# Designing an antibody Fv against S-adenosylmethionine tRNA ribosyltransferase

Target, a bacterial S-adenosylmethionine tRNA ribosyltransferase or one domain of it: MNDPRLKLKNAIRTLLDERGDGKTICPSEAARAAAGSDKRGDWEPLMPTVREAAVALAASGEIVITQQGEPVDGRTARGPIRLRRS

Starting Fv: VH: EVQLVESGGGLVQPGGSLRLSCAASGFDFNLPHDHWVRQSPGKGLEWVARILSLIGKIRYADSVKGRFTISADTSKNTAYLQMNSLRAEDTAIYYCSRRVYVGGELKDYWGQGTLVTVSS VL: DIQMTQSPILLSASVGDRVTITCRASQDIRRRLAWYQQRTNGSPRLLIYSASNLQSGVPSRFSGSRSGTDFTLTISSLQPEDEADYYCQQSYGSLYTFGAGTKVEIK

Modelled complex:
């Protein structure tokens, strides 16, 4: 697939499956996995797309976006977020 | 034309070693989650090990922990299973499989299997 | 360690029959359950993931359901090509375990 948002959605799904139910990931983990690199210049440009992917997955009810353990609306939340399975 | 091909099986004596390979082709993504699953005569499927190589996560079944090592070379799109201290109960067909999400759907792909026989 | 108790071990049915296979998990595994088909001399093939999501390309006569820790695979109208071994597999724990399998035979 050539849709970069779809690739980031699938990275989020894969990482959450490995992490386990009730655990979280940060968006940068998905960016690194999709980039195939820990070099900041490779993964950091993906961060806006990871945020969009997370918002879409939350809108469909597949994941929950949290801050300090509490669900937030990823469209309006400011600051660092965490992602988990619903 | 997605394909997984196992190799490296054969006959080995107890206490011996073998290295299995799982060569993948036709995949267009960066997050392989590879598994080894075996099937002994008269038994069902037994999960052996998994690796999510780009984040370094590895898990083993208790029956093989300490004896088997899973690894991957992402530049070759290949996963490996190093099997040491082999026992008769390790005799099985060994399958590799790869799990990926495609379009929101979880898919998994399987090779044809490679036979490992551990016998005196 | 999560055990998957699969039943029946052997199921003999006629073409057109409704067939059910069950797996019971030894603990809550949420929806982290897959169903696999393995035909004679073939490799396993994923039918259903996340308890009830049908893999694309799998006939719609296959379905999965969950009630608590009990999971069911249903074939609504058995076809000759459905003769195979069927396995459930949990992916909730770090160790992914399979059920013992169910052989489905056509009478």
């Amino acid at each position: 697939m050539n849709d970069p948002r779809l690739k980031l959605k699938n990275a989020i799904r894969t990482l959450l499956d490995e992490r386990g139910d009730g655990k979280t990931i940060c968006p940068s983990e998905a960016a690194r996995a999709a980039a195939g690199s820990d070099k900041r210049g490779d993964w950091e440009p993906l961060m806006p797309t990871v945020r969009e992917a997370a918002v879409a997955l939350a809108a469909s009810g597949e994941i929950v976006i949290t801050q300090q353990g509490e669900p937030v609306d990823g469209r309006t939340a400011r600051g660092p977020i965490r992602l988990r399975r619903s | 034309e997605v394909q997984l091909v196992e190799s490296g099986g054969g006959l080995v004596q107890p206490g011996g070693s073998l290295r299995l390979s799982c060569a993948a082709s036709g995949f267009d993504f960066n997050l392989p989650h590879d598994h080894w699953v075996r099937q002994s005569p008269g038994k069902g499927l037994e999960w052996v090990a998994r690796i999510l190589s780009l984040i370094g996560k590895i898990r083993y079944a208790d029956s093989v922990k300490g004896r088997f090592t899973i690894s991957a070379d992402t530049s070759k799109n290949t996963a490996y299973l190093q099997m040491n201290s082999l026992r008769a109960e390790d005799t099985a067909i060994y399958y590799c499989s790869r799990r990926v999400y495609v379009g929101g759907e979880l898919k998994d792909y399987w090779g044809q299997g490679t036979l490992v026989t551990v016998s005196s | 360690d999560i055990q998957m108790t699969q039943s029946p071990i052997l199921l003999s049915a006629s073409v057109g029959d409704r067939v059910t296979i069950t797996c019971r998990a030894s603990q809550d595994i949420r929806r982290r359950l897959a169903w696999y088909q393995q035909r004679t001399n073939g490799s396993p093939r994923l039918l259903i993931y996340s308890a009830s999501n049908l893999q694309s390309g799998v006939p719609s006569r296959f379905s999965g359901s969950r009630s608590g820790t009990d999971f069911t695979l249903t074939i609504s109208s058995l076809q000759p090509e459905d003769e195979a071994d069927y396995y459930c597999q949990q992916s909730y724990g770090s160790l992914y375990t399979f059920g013992a399998g169910t052989k489905v035979e056509i009478k």

The site centered on a target helix carrying N10, T14, D17 and E18, and extended to A33, the loop residue D21, and R85 near the C-terminus. Antibody residues are marked VH or VL and numbered sequentially along each chain; unmarked residues belong to the target.

All structures here were modeled, and every effect on binding is a prediction drawn from them. Each candidate was built from, and compared with, the best design so far, called the parent.

## CDR-H3 and the contacts around D21

The first candidate combined VH R59K with VL R30H. VH R59 grazed E18, while VL R30 lay against D21 and hydrogen-bonded to the S86 backbone. The calculation disfavored the pair, and no reliable pose emerged. Histidine is shorter than arginine and usually neutral, so it may have served D21 poorly, but either mutation could have been responsible.

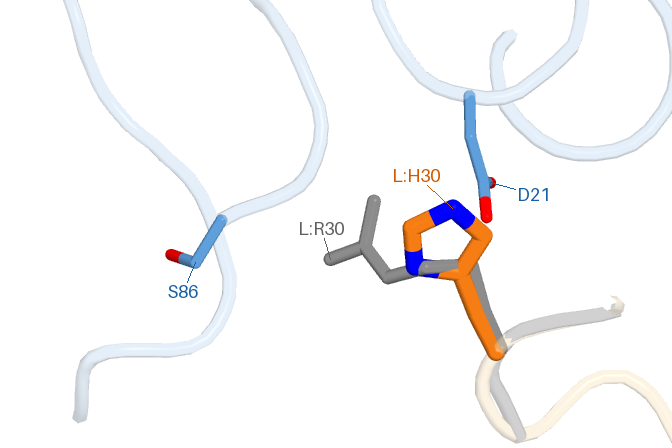
VL R30H overlaid on the parent's pose near D21 and S86, with the old side chain gray, the new one orange and target residues blue. Throughout, dashed lines are the polar contacts of just the one model drawn; the text follows the consensus of the predictions, so the two can differ.

Next came VH G103E with VL Y92G. The glycine had lightly touched L6 and N10, and the tyrosine had rested on D21. This candidate ranked better and became the parent. VH E103 only brushed L6 and VL G92 made no lasting contact, so the contacts did not explain the gain.

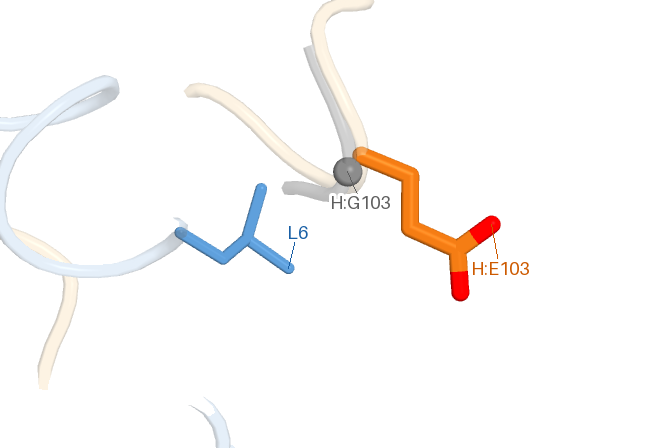
VH G103E beside L6.

VH Y101V replaced a tyrosine that packed against N10, R13 and D17, hydrogen-bonded to D17 and R85, and bonded through its backbone to N10. It came out far behind in the prediction, with no dependable pose. Valine has neither the broad ring nor the hydroxyl, and probably could not span this stretch of helix.

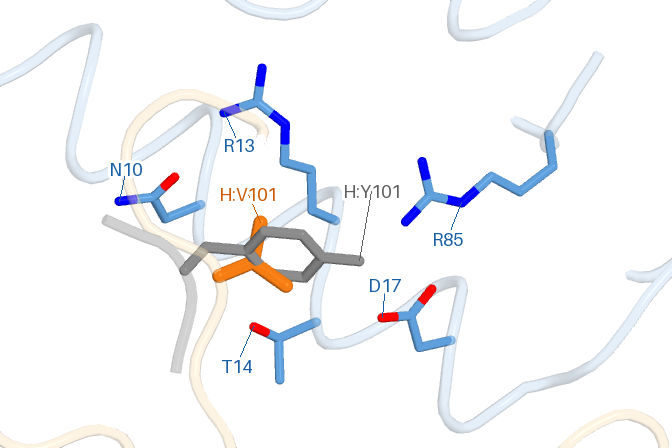
VH Y101V overlaid on the parent's pose, among N10, R13, T14, D17 and R85.

VL R30V changed the arginine lying against D21. This mutation was expected to reduce affinity sharply, and the complex could not be modeled with confidence. A short, nonpolar side chain was presumably a poor neighbor for a carboxylate.

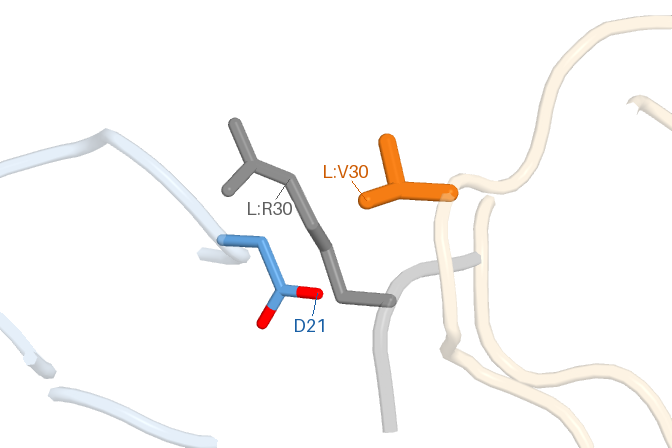
VL R30V beside D21.

## CDR-H1 and CDR-L1

In VH N30R/L31I, the asparagine had no regular target contact, whereas the leucine packed against A11, T14 and A33. The ranking was essentially unchanged, and the parent was kept. VH R30 also stayed clear of the target, VH I31 retained A11 and T14 but lost A33, and VH H33 settled against E18. These small shifts may have offset one another.

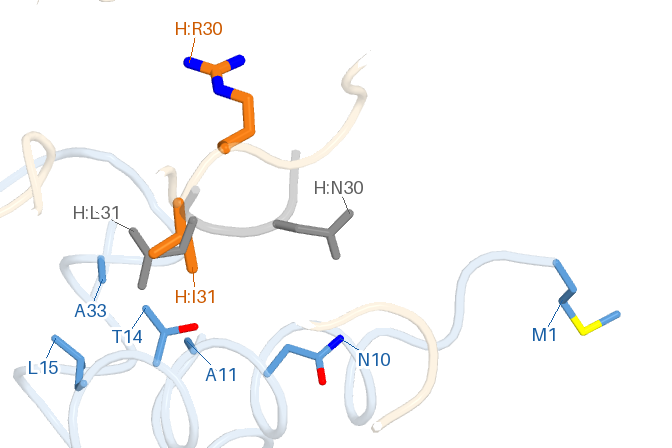
VH N30R/L31I with the surrounding target residues, including A11, T14 and A33.

VH P32H was then paired with VL R30N, replacing a proline that made no consistent contact and the arginine on D21. The calculation favored this candidate, which became the parent. VL N30 both packed against D21 and hydrogen-bonded to it, VH H32 grazed T14, and VH H33 met E18. Meanwhile, VH L52 left T14, VH I55 left L15, and VH K57 approached the like-charged R19. The new hydrogen bond was a plausible benefit, although neither mutation was tested alone.

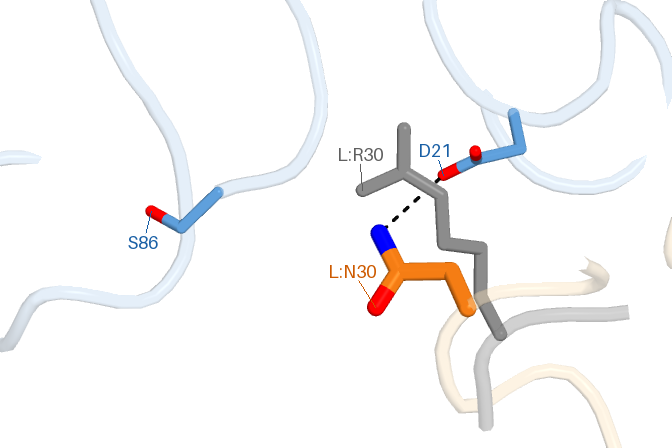
VL R30N near D21 and S86.

The next candidate, VH H32A with VL N30R, revisited both positions, where histidine brushed T14 and asparagine bonded to D21. It ranked worse. The alanine lost T14 and the arginine lay on D21 without a hydrogen bond, although VH I55 gained A33. Together, the two parental residues seemed to fit better, even though arginine offered a complementary charge.

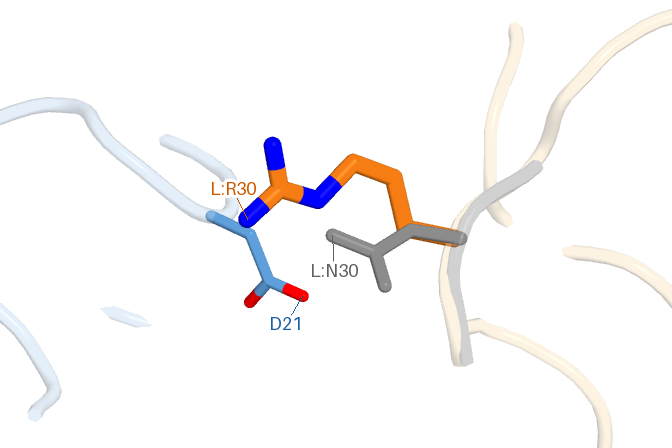
VL N30R beside D21, with the parent overlaid on the candidate's pose.

VH V102I with VL N30S altered a valine at the edge of N10 and, again, the asparagine bonded to D21. The prediction put this pair behind the parent. Isoleucine still grazed N10, and serine kept both the packing and the hydrogen bond to D21. The contacts left the loss unexplained, and that bond alone evidently did not guarantee a good ranking.

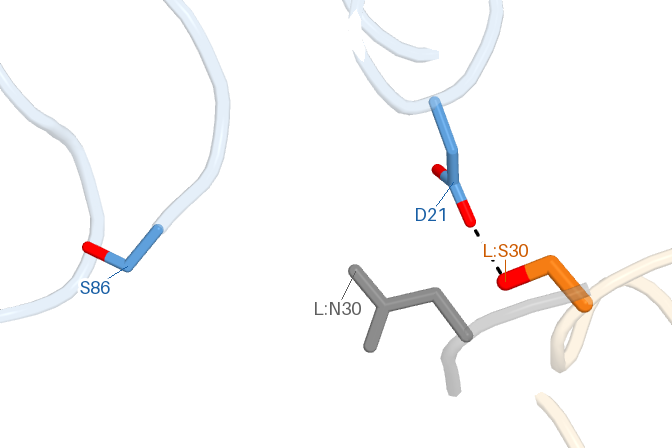
VL N30S near D21 and S86.

VH H32V/R99L exchanged the histidine near T14 and an arginine with no persistent target contact. It was strongly disfavored. Neither new residue engaged the target, and a new salt bridge from VH R59 to E18 did not compensate. The mutations may have disturbed the loops' conformations, since little direct contact was lost.

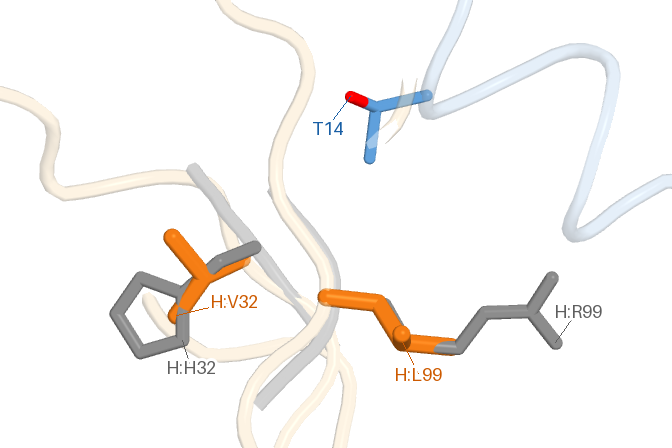
VH H32V/R99L, with the target's T14.

## CDR-H2 and the neighboring loops

VH L54V shortened a leucine that only just reached A33. This mutation was expected to enhance affinity and was carried forward. Valine lightly touched A33 and G36, and its neighbor VH I55 now packed against A33. The smaller side chain probably let the loop sit more snugly against these small target residues.

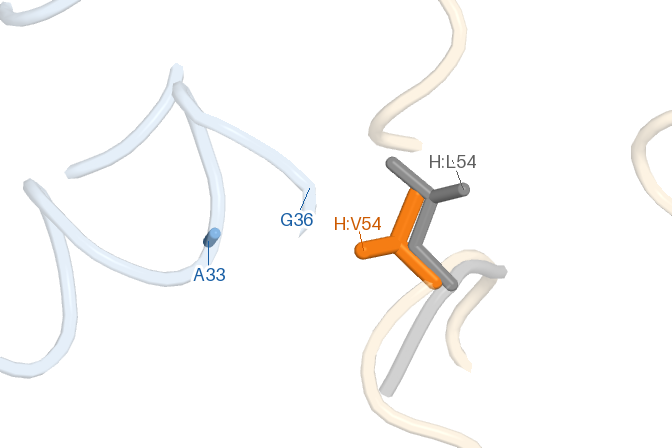
VH L54V near A33 and G36.

VH L52I was combined with VL R32S. The leucine rested on E18. The arginine hydrogen-bonded to the backbone of L16 and D17 and packed against G20 and D21, though it lay near the positive R85. The candidate ranked much worse and gave no trustworthy pose. Serine was likely too short to preserve that network, but isoleucine's branching near the backbone could also have been costly.

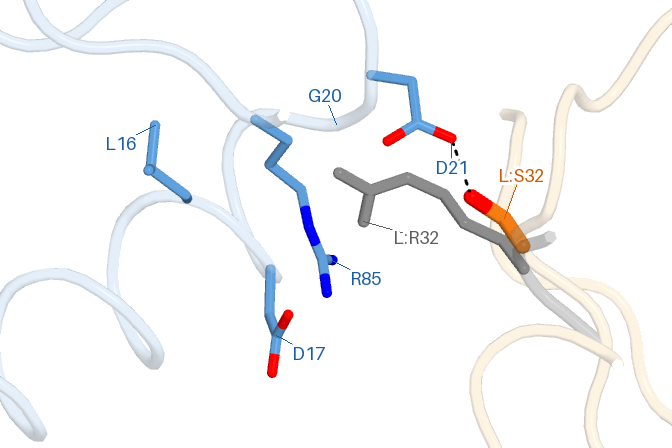
VL R32S with L16, D17, G20, D21 and R85.

VH L31V/Y101L changed the leucine on A11, T14 and A33, together with the tyrosine, which now covered T14 as well as its original partners. The calculation heavily disfavored the pair and found no convincing pose. Like valine earlier, leucine at VH 101 lacked the ring and hydroxyl, a likely cause, though shortening VH 31 may have contributed.

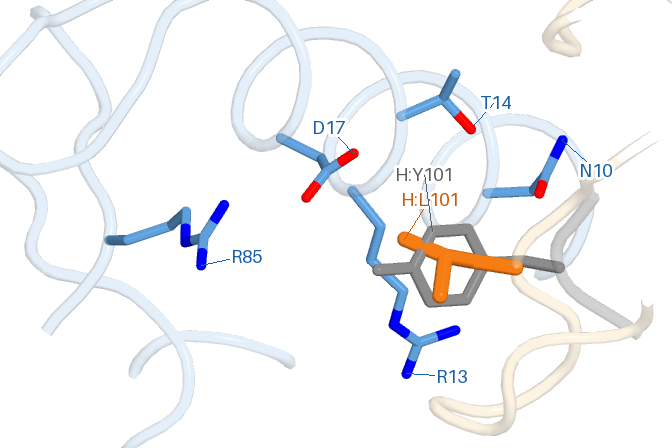
VH Y101L among N10, R13, T14, D17 and R85.

VH F29S with VL G92Y replaced a phenylalanine lying on K7 and restored the original tyrosine where glycine had no lasting contact. This candidate came out ahead in the prediction and became the parent. The serine stood clear of the target, while VL Y92 regained D21. VH V54 packed against A33, VH I55 recovered L15, and VL R32 traded packing on G20 for D17. The Fv may have seated better overall. Because both removing and restoring VL Y92 accompanied gains, its own value remained uncertain.

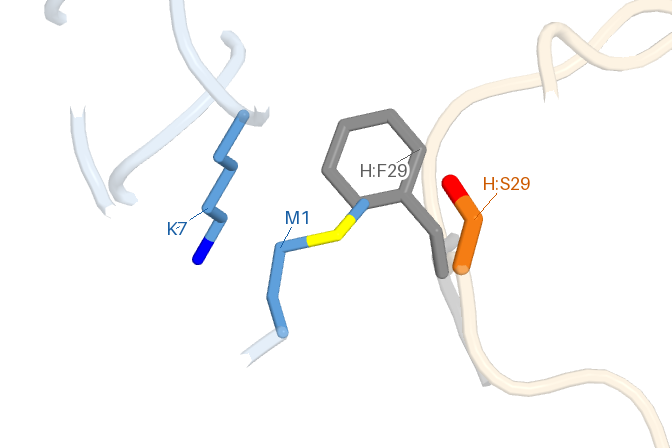
VH F29S near M1 and K7.

## The surface around A11, T14 and E18

VH L31I/H33Q altered the leucine on A11, T14 and A33 and a histidine that by now hydrogen-bonded to E18. It ranked worse. Yet isoleucine kept those contacts and added A34, and glutamine retained the bond to E18, so the contacts offered no clear reason.

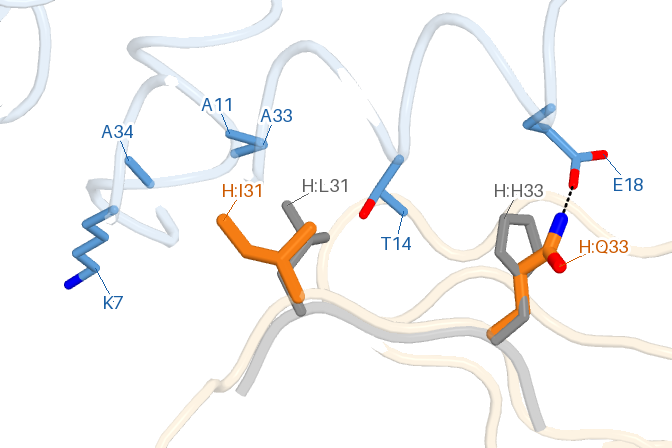
VH L31I/H33Q with target residues including A11, T14, E18, A33 and A34.

VH H33Q was then tried alone, again replacing the histidine bonded to E18. It fell far behind in the prediction. Glutamine made no stable contact, VH L31 lost A33, and VH I55 lost L15, although VH K57 and VH R59 formed salt bridges with E18. The rigid histidine ring may have organized this region better than flexible glutamine, which would also fit the preceding result.

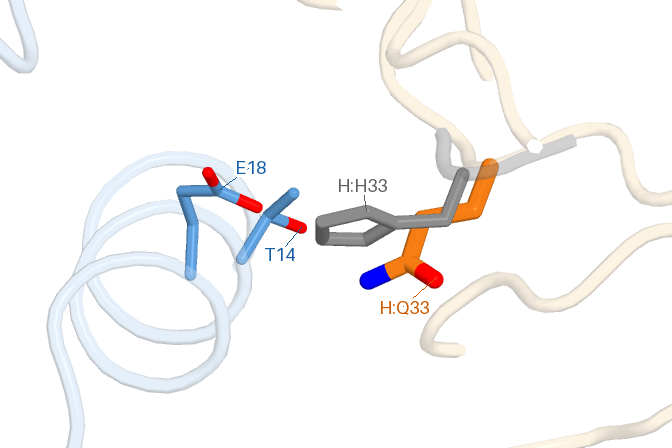
VH H33Q near T14 and E18.

VH L31R/L52I replaced two leucines, one on A11, T14 and A33 and the other on E18. The pair was expected to reduce affinity greatly, and no reliable pose was obtained. A long, charged arginine probably suited the small, largely nonpolar patch poorly. However, VH L52I had now appeared in two candidates that lost their pose and could have shared the blame.

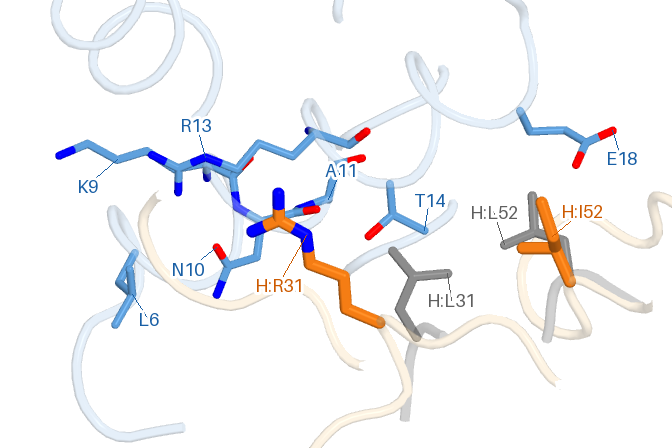
VH L31R/L52I overlaid on the parent's pose, with target residues including A11, T14 and E18.

## What the target asks of a binder

The best design carried VH F29S/P32H/L54V/G103E and VL R30N. It ranked far better than the starting Fv, and its interface was modeled with confidence.

Its sequence: VH: EVQLVESGGGLVQPGGSLRLSCAASGFDSNLHHDHWVRQSPGKGLEWVARILSVIGKIRYADSVKGRFTISADTSKNTAYLQMNSLRAEDTAIYYCSRRVYVEGELKDYWGQGTLVTVSS VL: DIQMTQSPILLSASVGDRVTITCRASQDINRRLAWYQQRTNGSPRLLIYSASNLQSGVPSRFSGSRSGTDFTLTISSLQPEDEADYYCQQSYGSLYTFGAGTKVEIK

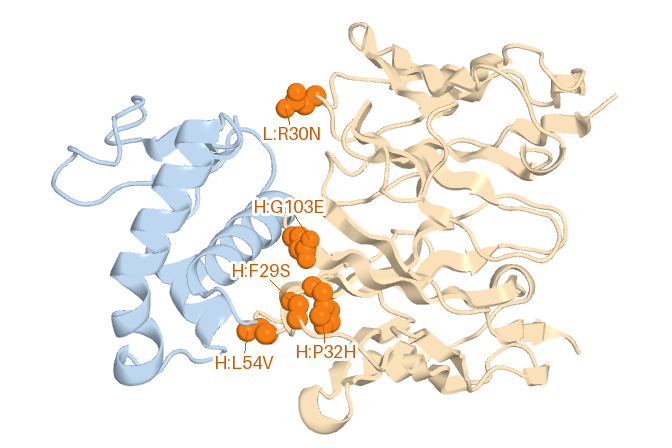
The final complex, with the target pale blue, the Fv pale orange and side chains that differ from the start as orange spheres.

The predictions favored a large aromatic residue with a hydroxyl, VH Y101, lying across N10, R13, T14 and D17. The patch formed by A11, T14, L15 and A33 suited aliphatic side chains: leucine at VH 31, isoleucine at VH 55 and the smaller valine at VH 54.

In the best model, the acidic residues had polar partners. E18 took a hydrogen bond from VH H33 and a salt bridge from VH R50, with VH L52 and VH K57 packed alongside. D21 took a hydrogen bond from VL N30 and a salt bridge from VL R32, which also bonded to the backbone of L16 and D17.

The calculations argued most clearly against valine at VH 101 or VL 30 and glutamine at VH 33. Arginine at VH 31, isoleucine at VH 52 and serine at VL 32 were also suspect, though tested only in pairs. Extra salt bridges to E18 did not rescue a candidate, suggesting that close fit mattered more than added charge pairing.